Q: The target is an FtsQ/DivIB C-terminal domain-containing cell division protein from unclassified Hydrogenophilales, and the binder is a 63-residue minibinder.

Target sequence: MVVSLVEQVPVARWNDNALVNGEGGVFVAAASGALPRLSGPEESSAEVVAAYQRYQTALKPLDMNIAELRLSPRRAWWIRLDNGMELALGRQQTDARLARFVLFYPRLLSAQAVTHIAPVKALGSAMAEGGILKPAAPIIPLSVDLRYADGFAVRMPNGVSPFKPSTS

Starting binder: GKWYLVYEDKDGKLRIKEILERYYYENPDGDDYITLLLKDEDGTLIEYPQKNDKKAVFIIIKQ

A model of the two together, with the target as the first chain:
């Protein structure tokens, strides 16, 4: 019997009961701590780990981390970020779609900051020194669908729009 | 919560329209195609892509 002590360094959990290393090697071991969860068809582990690494790099300008990455049986990619936001990347051009989201998302936040004012009854003119008008904390979309050529679809919490559009 | 289409208009400004309905159909070569029923800010209903458009790129939503 050859006993191979696990010198594997997991980068993520894989499907239900396994771990995966940075090369996509799947192994079973006890794991502690907060690892991201990767999932997909059993033969796809190397592909999903490679995508995880590329997508995590792409998200660095937003300071966002992937909590979960899925490759569906129909080969569609889906991400849950550590702030809870879900991204649907689809089956095609996923790196480009994510890059476009990274470029647009700060603009969405800027549009929110102009139009979403925190409730003033507690913080009106009695706000802290240094600024009279402070933007409200960003409202994180629940879901973002990146499969659109001319934009993206966002699902917002009940009663919230992504930002207040200007007149026409 | 509700869904919104976020897009850039011809002047480079971000705009939104509420997505009321999604109608989608199979594309064997990629993401499924979808037609959206949108609500403009004045309440006007808009089909996207517009059905008489020459070569609109269909956009797909999949669950």
């Amino acid at each position: 019997m050859v006993v191979s002590l696990v010198e594997q360094v997991p980068v993520a959990r894989w499907n239900d009961n396994a771990l995966v290393n940075g090369e996509g090697g799947v192994f079973v071991a006890a794991a502690s701590g907060a690892l991201p969860r990767l999932s997909g068809p059993e033969e796809s582990s190397a592909e999903v780990v490679a995508a995880y690494q590329r997508y995590q790099t792409a998200l660095k300008p937003l300071d966002m981390n992937i909590a979960e990455l899925r490759l569906s049986p129909r080969r569609a990619w889906w991400i849950r970020l550590d702030n809870g936001m879900e991204l649907a990347l689809g089956r095609q051009q996923t790196d480009a779609r994510l890059a476009r989201f990274v470029l647009f998302y700060p603009r969405l936040l800027s549009a929110q900051a102009v139009t979403h004012i925190a409730p003033v009854k507690a913080l009106g003119s009695a706000m802290a020194e240094g600024g009279i008008l402070k933007p409200a904390a960003p409202i994180i979309p629940l879901s973002v669908d990146l499969r659109y050529a001319d934009g993206f679809a966002v699902r917002m919490p009940n009663g919230v729009s992504p930002f207040k559009p200007s007149t026409s | 919560g509700k869904w919104y289409l976020v897009y850039e208009d011809k002047d480079g400004k971000l705009r939104i329209k509420e997505i009321l309905e999604r109608y989608y159909y199979e594309n064997p070569d990629g993401d499924d195609y979808i037609t959206l029923l949108l609500k403009d800010e004045d309440g006007t209903l808009i089909e996207y892509p517009q059905k008489n458009d020459k070569k609109a790129v269909f956009i797909i939503i999949k669950q």

How does the starting design sit?

A: All structures and binding effects here are computed, and only experiments could confirm them. The binder's first strand pairs with a target strand, Tyr4 and Val6 making backbone hydrogen bonds to target Val154 and Phe152. Binder Trp3 lies across that sheet, while Leu14 and Ile16 cover a patch around target Phe163. Binder Leu5 and Leu36 rest on target Tyr148, and binder Glu8, Asp31 and Asp32 form salt bridges with target arginines.

Q: What do Tyr4Asp, Leu14Trp and Ile61Asp do?

A: The modelled interaction gets weaker. Asp4 keeps the strand pairing but loses the tyrosine's packing on target Met156 and Ser161. Trp14 touches the same residues as leucine, and position 61 has no steady contact either way. Replacing a ring with a short acid on a largely nonpolar surface may be the cost, though no mutation is isolated.

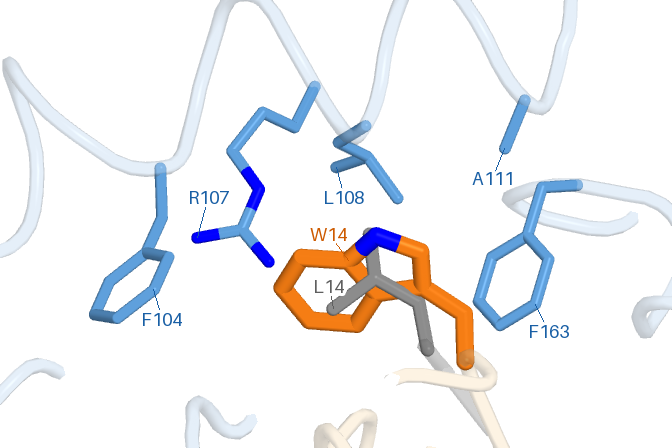
Leu14Trp near target Phe104, Arg107 and Phe163, with the old side chain gray, the new one orange and target residues blue. These views use one predicted model apiece and draw its polar contacts as dashes; the text goes by what most predictions agree on, which may be fewer bonds.

Q: What about Lys2Arg, Tyr7Asn and Leu36Met?

A: They also weaken the modelled interaction. Arg2 keeps the backbone bond to target Met156, Asn7 only grazes the target as tyrosine did, and Met36 still lies on target Tyr148. Other contacts come and go, without clearly explaining the decline.

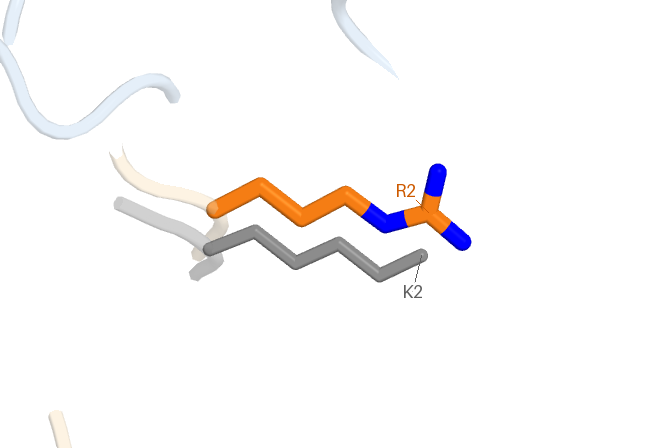
Lys2Arg, with no target residue near enough to be drawn.

Q: And Asp32Ser alone, in the third strand?

A: The modelled interaction is weaker. Asp32 forms a salt bridge with target Arg74, which a small neutral serine cannot do. The variant has no reliable predicted placement, however, so that explanation is tentative.

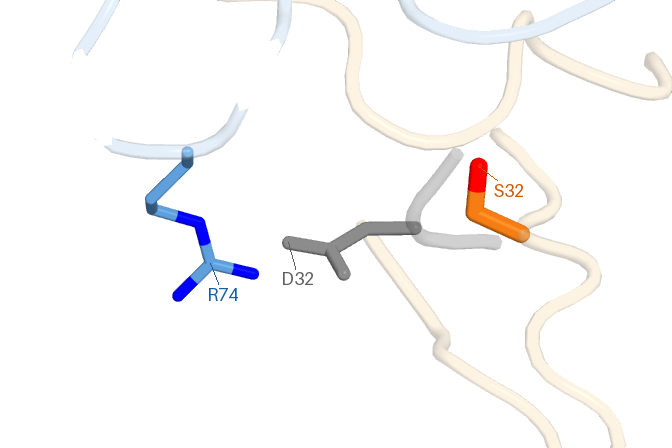
Asp32Ser laid onto the earlier design's pose, beside target Arg74.

Q: How does a design with Leu14Phe, Tyr48Met and Pro49Tyr fare?

A: Its modelled interaction is much stronger, making it the best design so far. Phe14 lies against Arg107 and Leu108 on a target helix, giving up leucine's contacts with Phe104 and Phe163. Met48 trades a hydrogen bond to target Asp150 for packing on Tyr148, whose ring suits a flexible nonpolar neighbor. Tyr49 makes no steady contact. The whole binder shifts too, so the credit cannot go to one mutation.

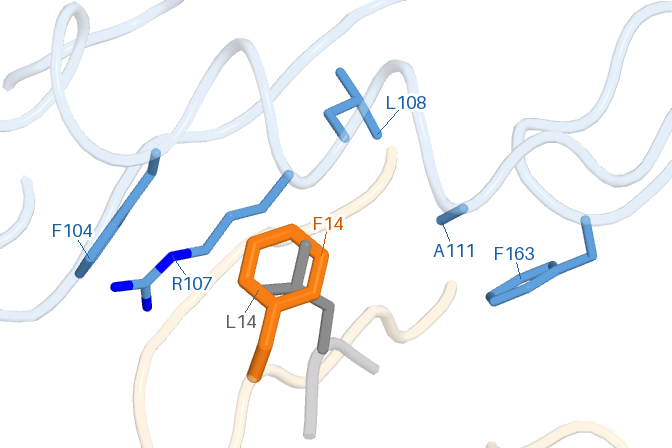
Leu14Phe among target Phe104, Arg107, Leu108 and Phe163.

Q: Building on that, what happens with Tyr4Glu, Val6Pro and Phe14Lys?

A: The modelled interaction becomes far weaker, and the binder's position is uncertain. Proline lacks the backbone NH used in strand pairing, so it could disrupt Val6's link to target Phe152. Glu4 and Lys14 also put charges where rings cover target Met156, Pro162 and Leu108, with the lysine likely near positive Arg107.

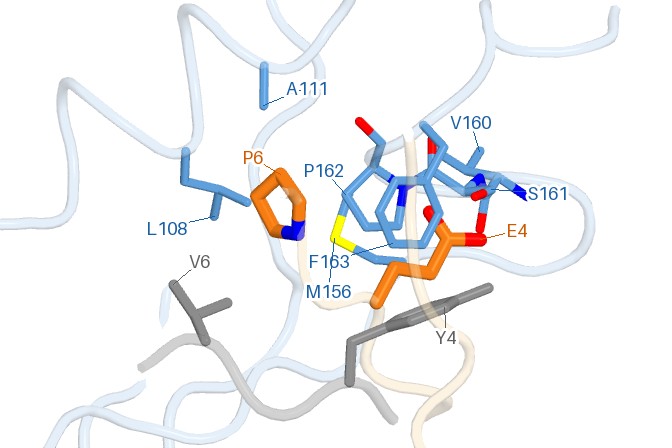
Tyr4Glu and Val6Pro laid onto the earlier design's pose, near target Leu108, Met156, Pro162 and Phe163.

Q: What comes of Tyr24Asp, Asn27Gln and Gln50Met?

A: A large weakening of the modelled interaction. Asp24 loses the tyrosine's packing and hydrogen bond with target Arg147, and Gln27 loses a backbone bond to target Arg91. Met50 still packs on target Tyr148 and Ala149, but has no amide to bond with the backbone of Arg147 and Ala149 as glutamine does. Any of these losses could contribute.

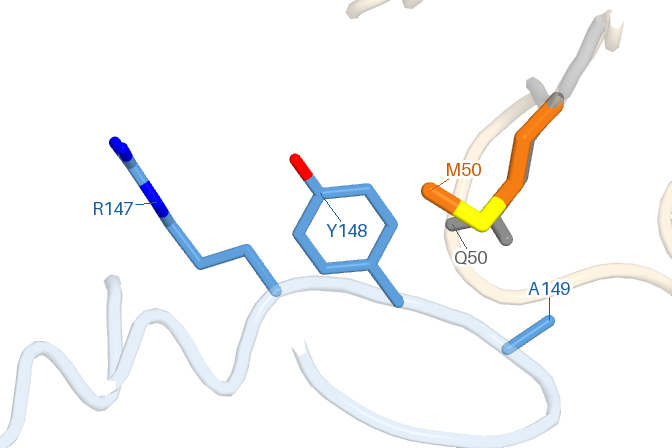
Gln50Met beside target Arg147, Tyr148 and Ala149.

Q: And Lys2Glu, Asn27Asp and Gln50Ser?

A: Again the modelled interaction is much weaker. Glu2 retains its backbone bond to target Met156, but Asp27 and Ser50 have no steady contact. Serine is probably too short to reach the target loop that glutamine holds. Binder Tyr7, Lys55 and Ala56 also let go of Asp150 in that loop.

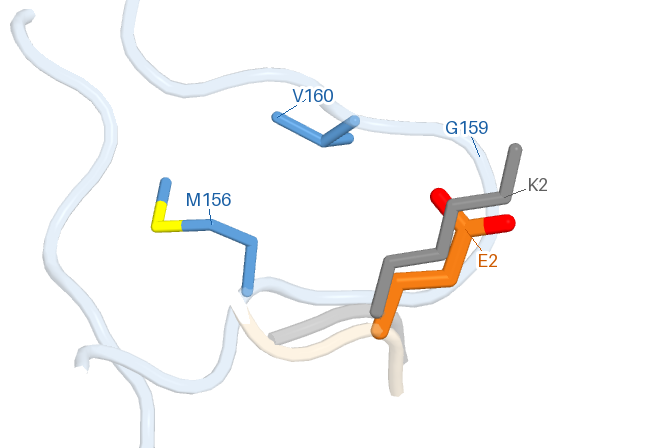
Lys2Glu near target Met156, Gly159 and Val160.

Q: What is the effect of Val6Glu, Arg22His and Pro28Glu?

A: The modelled interaction weakens sharply. Glu6 stays paired with target Phe152 but stops packing on Val154, and a carboxylate is probably ill suited to that greasy spot. His22 lacks the arginine's salt bridge to target Asp145. Position 28 goes from marginal contact to nothing steady.

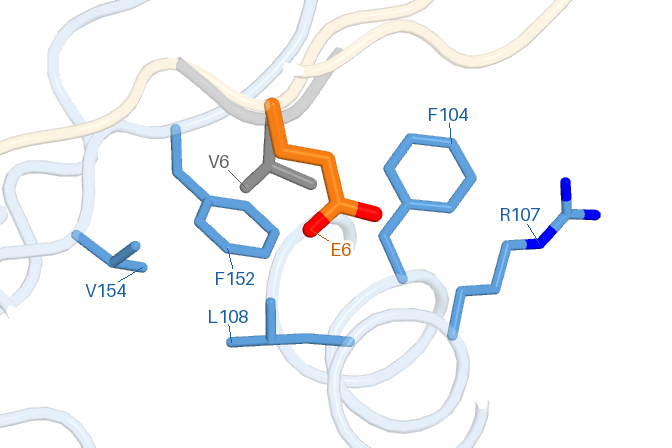
Val6Glu among target Phe104, Leu108, Phe152 and Val154.

Q: How about Lys17Ala, Asp32Leu and Glu41Lys?

A: These strengthen the modelled interaction and give the new best design so far. Leu32 exchanges a salt bridge, by now with target Arg91, for packing on Arg147. Lys41 settles on target Phe163, which glutamate only brushed, and position 17 remains peripheral. Arginine and lysine both have hydrocarbon stretches that can pack, which may explain the shared gain. Position 32 apparently need not be acidic.

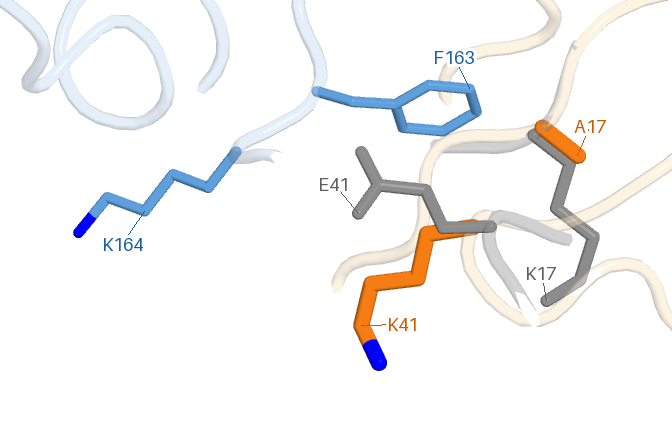
Glu41Lys and Lys17Ala near target Phe163 and Lys164.

Q: From there, what do Tyr4Trp, Ile16Tyr and Asp53Met do?

A: The modelled interaction gets weaker. Trp4 touches target Ser161 in place of Phe163, Tyr16 keeps isoleucine's partners, and binder Lys41 comes off Phe163. Met53 spreads over more of the target but gives up aspartate's salt bridge to Arg97. Larger side chains bring no net benefit here, though the cause is unclear.

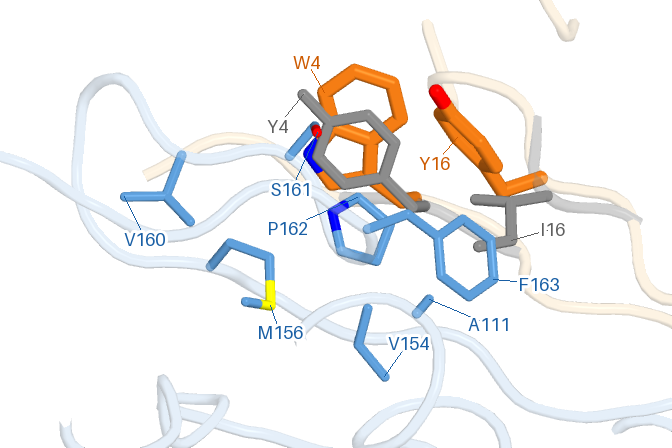
Tyr4Trp and Ile16Tyr near target Met156, Ser161, Pro162 and Phe163.

Q: And Tyr24Ile by itself, in the second strand?

A: The modelled interaction gets stronger, and this becomes the best design so far. In the design it replaces, Tyr24 only skims target Arg147, whereas Ile24 packs against it. This mutation is isolated, so the gain is its own. A compact branched side chain probably fits better along the arginine, and isoleucine also suits a strand.

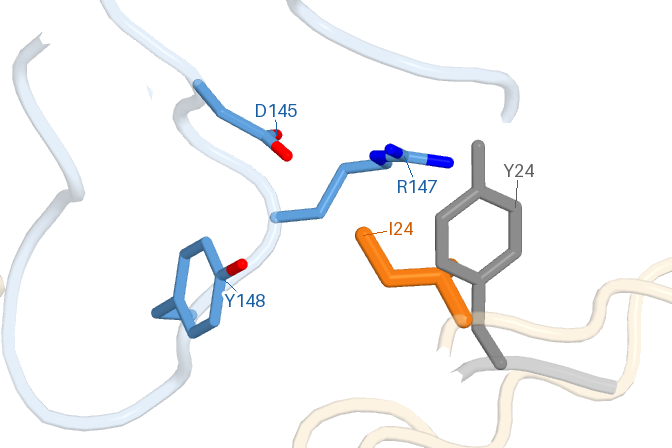
Tyr24Ile near target Asp145, Arg147 and Tyr148.

Q: What follows from adding Phe14Pro, Ile24Ala and Lys55Leu to that design?

A: The modelled interaction is far weaker. Ala24 no longer reaches target Arg147, and binder Leu32 loses its contact there too. Leu55 cannot keep lysine's salt bridge to target Asp150. Pro14 still touches the target helix, although proline may strain the binder's strand.

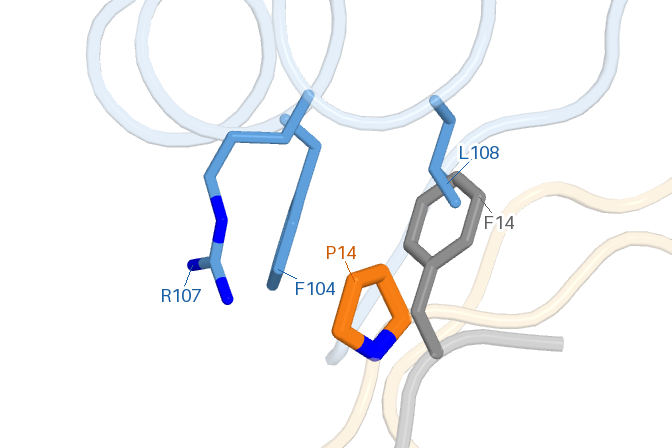
Phe14Pro beside target Phe104, Arg107 and Leu108.

Q: What about Tyr4Ile, Gln50Asn and Lys55Leu?

A: They weaken the modelled interaction greatly. Ile4 loses tyrosine's reach to target Ser161 and Phe163, and binder Trp3 and Val6 shed some packing. Asn50 keeps an amide but, being shorter, misses the target backbone bonds that glutamine makes. Leu55 touches target Asp150 with no charge to complement it.

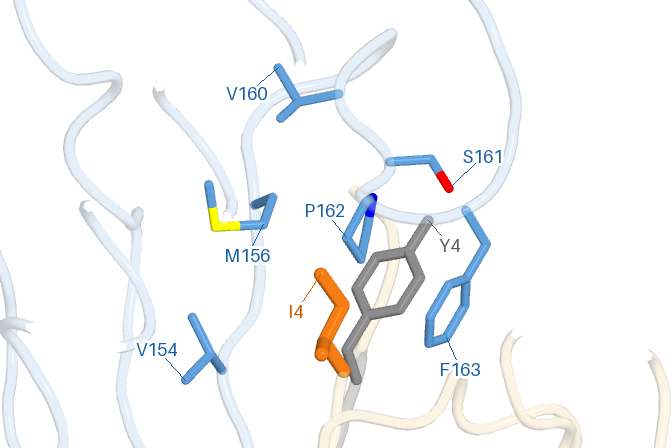
Tyr4Ile near target Met156, Ser161, Pro162 and Phe163.

Q: And Lys41Phe, in a binder loop?

A: The modelled interaction is essentially unchanged, so the mutation is not kept. Phe41 packs on target Phe163 as lysine does, while a backbone hydrogen bond to target Ser166 disappears. A ring seems to serve about as well as lysine's chain.

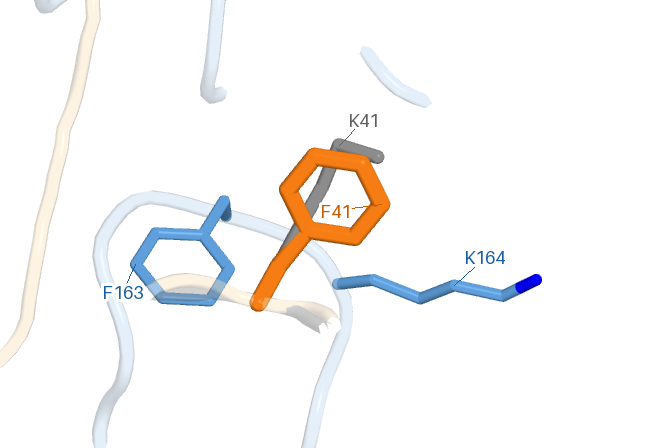
Lys41Phe beside target Phe163 and Lys164.

Q: What does Arg22Lys do?

A: It leaves the modelled interaction about level, and Arg22 stays. Lysine loses the salt bridge to target Asp145 and the hydrogen bond to Tyr148, which it now just grazes. Those bonds apparently add little, perhaps because target Arg147 is a like charge nearby.

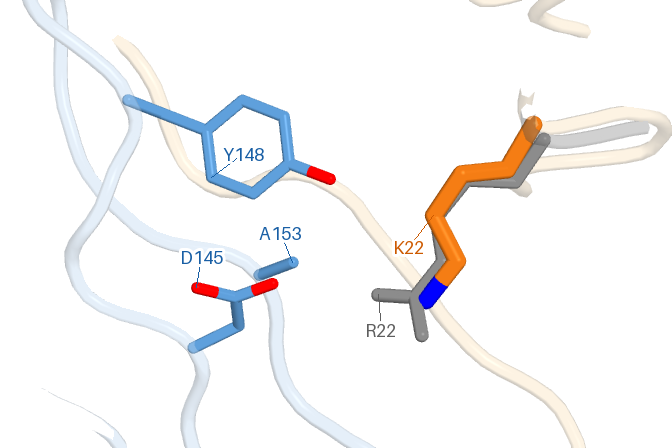
Arg22Lys near target Asp145, Tyr148 and Ala153.

Q: How do Phe14Ala, Leu32Val and Lys41Arg fare?

A: The modelled interaction is weaker with them. Each keeps its packing partner on the target: Arg107, Arg147 and Phe163 respectively. However, Ala14 and Val32 are smaller and probably cover less surface, and position 41 loses its bond to target Ser166. Binder Tyr7 and Ile34 also come off target Asp150 and Arg147.

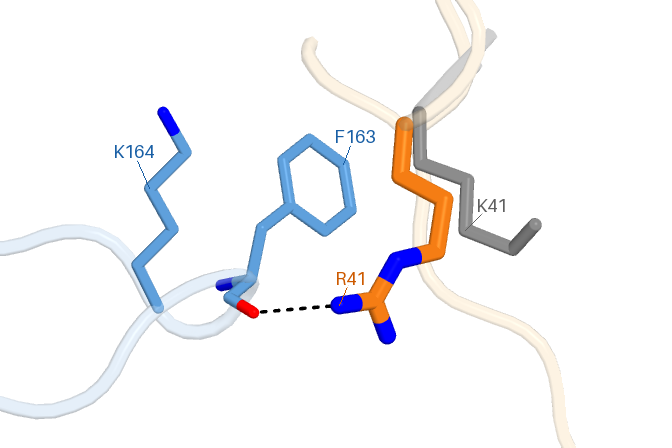
Lys41Arg beside target Phe163 and Lys164.

Q: And Gln50Glu, Lys54Glu and Lys55Ser?

A: This design's modelled interaction is weaker. Glu50 keeps a bond to the backbone of target Ala149 but loses the one to Arg147, plausibly because a carboxylate cannot donate hydrogen bonds. Ser55 drops the salt bridge to target Asp150, and position 54 stays marginal. The added negative charge may also sit poorly near that aspartate.

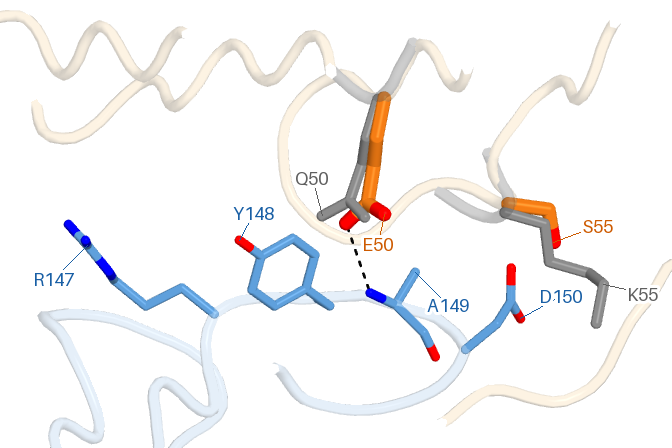
Gln50Glu and Lys55Ser along target Arg147, Tyr148, Ala149 and Asp150.

Q: What happens with Phe14Leu, Leu36Ala and Asp53Asn?

A: The modelled interaction holds about steady, and the mutations are not carried forward. Leu14 still packs on target Arg107, Ala36 leaves target Tyr148, and Asn53 turns the salt bridge with target Arg97 into a hydrogen bond. Binder Lys55 loses its salt bridge while Gly12 gains a backbone bond to Arg107. These changes may be individually mild, or may offset each other.

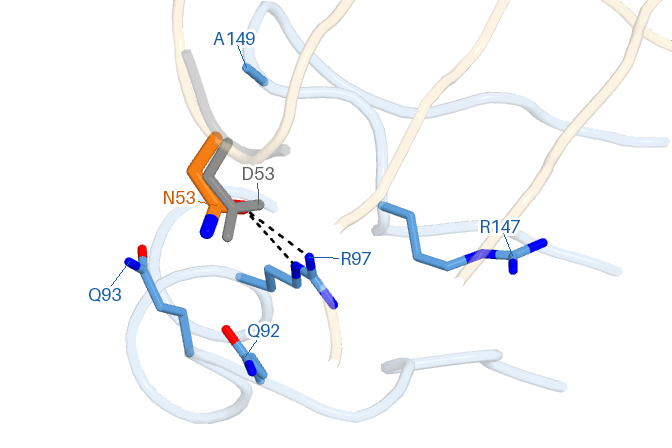
Asp53Asn near target Gln93, Arg97 and Arg147.

Q: Which design is best overall?

A: The one completed by Tyr24Ile, which also carries Leu14Phe, Lys17Ala, Asp32Leu, Glu41Lys, Tyr48Met and Pro49Tyr. Its modelled interaction is much stronger than the starting design's, and its interface is predicted with confidence.

Final binder: GKWYLVYEDKDGKFRIAEILERYIYENPDGDLYITLLLKDKDGTLIEMYQKNDKKAVFIIIKQ

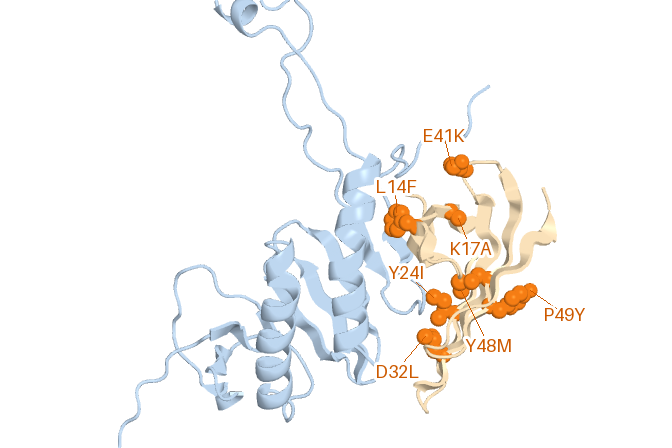
The whole final complex, with the target pale blue, the binder pale orange and side chains that differ from the start as orange spheres.

Q: What does this target want from a binder?

A: The predictions favor a strand paired with target Phe152 through Met156, carrying Trp3, Tyr4 and a small nonpolar Val6. Binder position 14 suits phenylalanine or leucine against target Arg107, and Ile16 and either lysine or phenylalanine at 41 cover target Phe163.

They also favor nonpolar packing around target Arg147 and Tyr148, from binder Ile24, Leu32, Ile34 and Met48, with Ile24 the best-supported choice. Binder Gln50 has the length and amide to bond with that loop's backbone. Binder Glu8, Asp53 and Lys55 complement target Arg107, Arg97 and Asp150, although individual salt bridges can be dispensable.

The predictions disfavor acids at binder positions 4 and 6, proline in the contacting strands, very small side chains at 14, 24 and 32, and replacing Tyr4 or Gln50. Most of these warnings come from combined mutations, so the blame on any one residue remains an inference.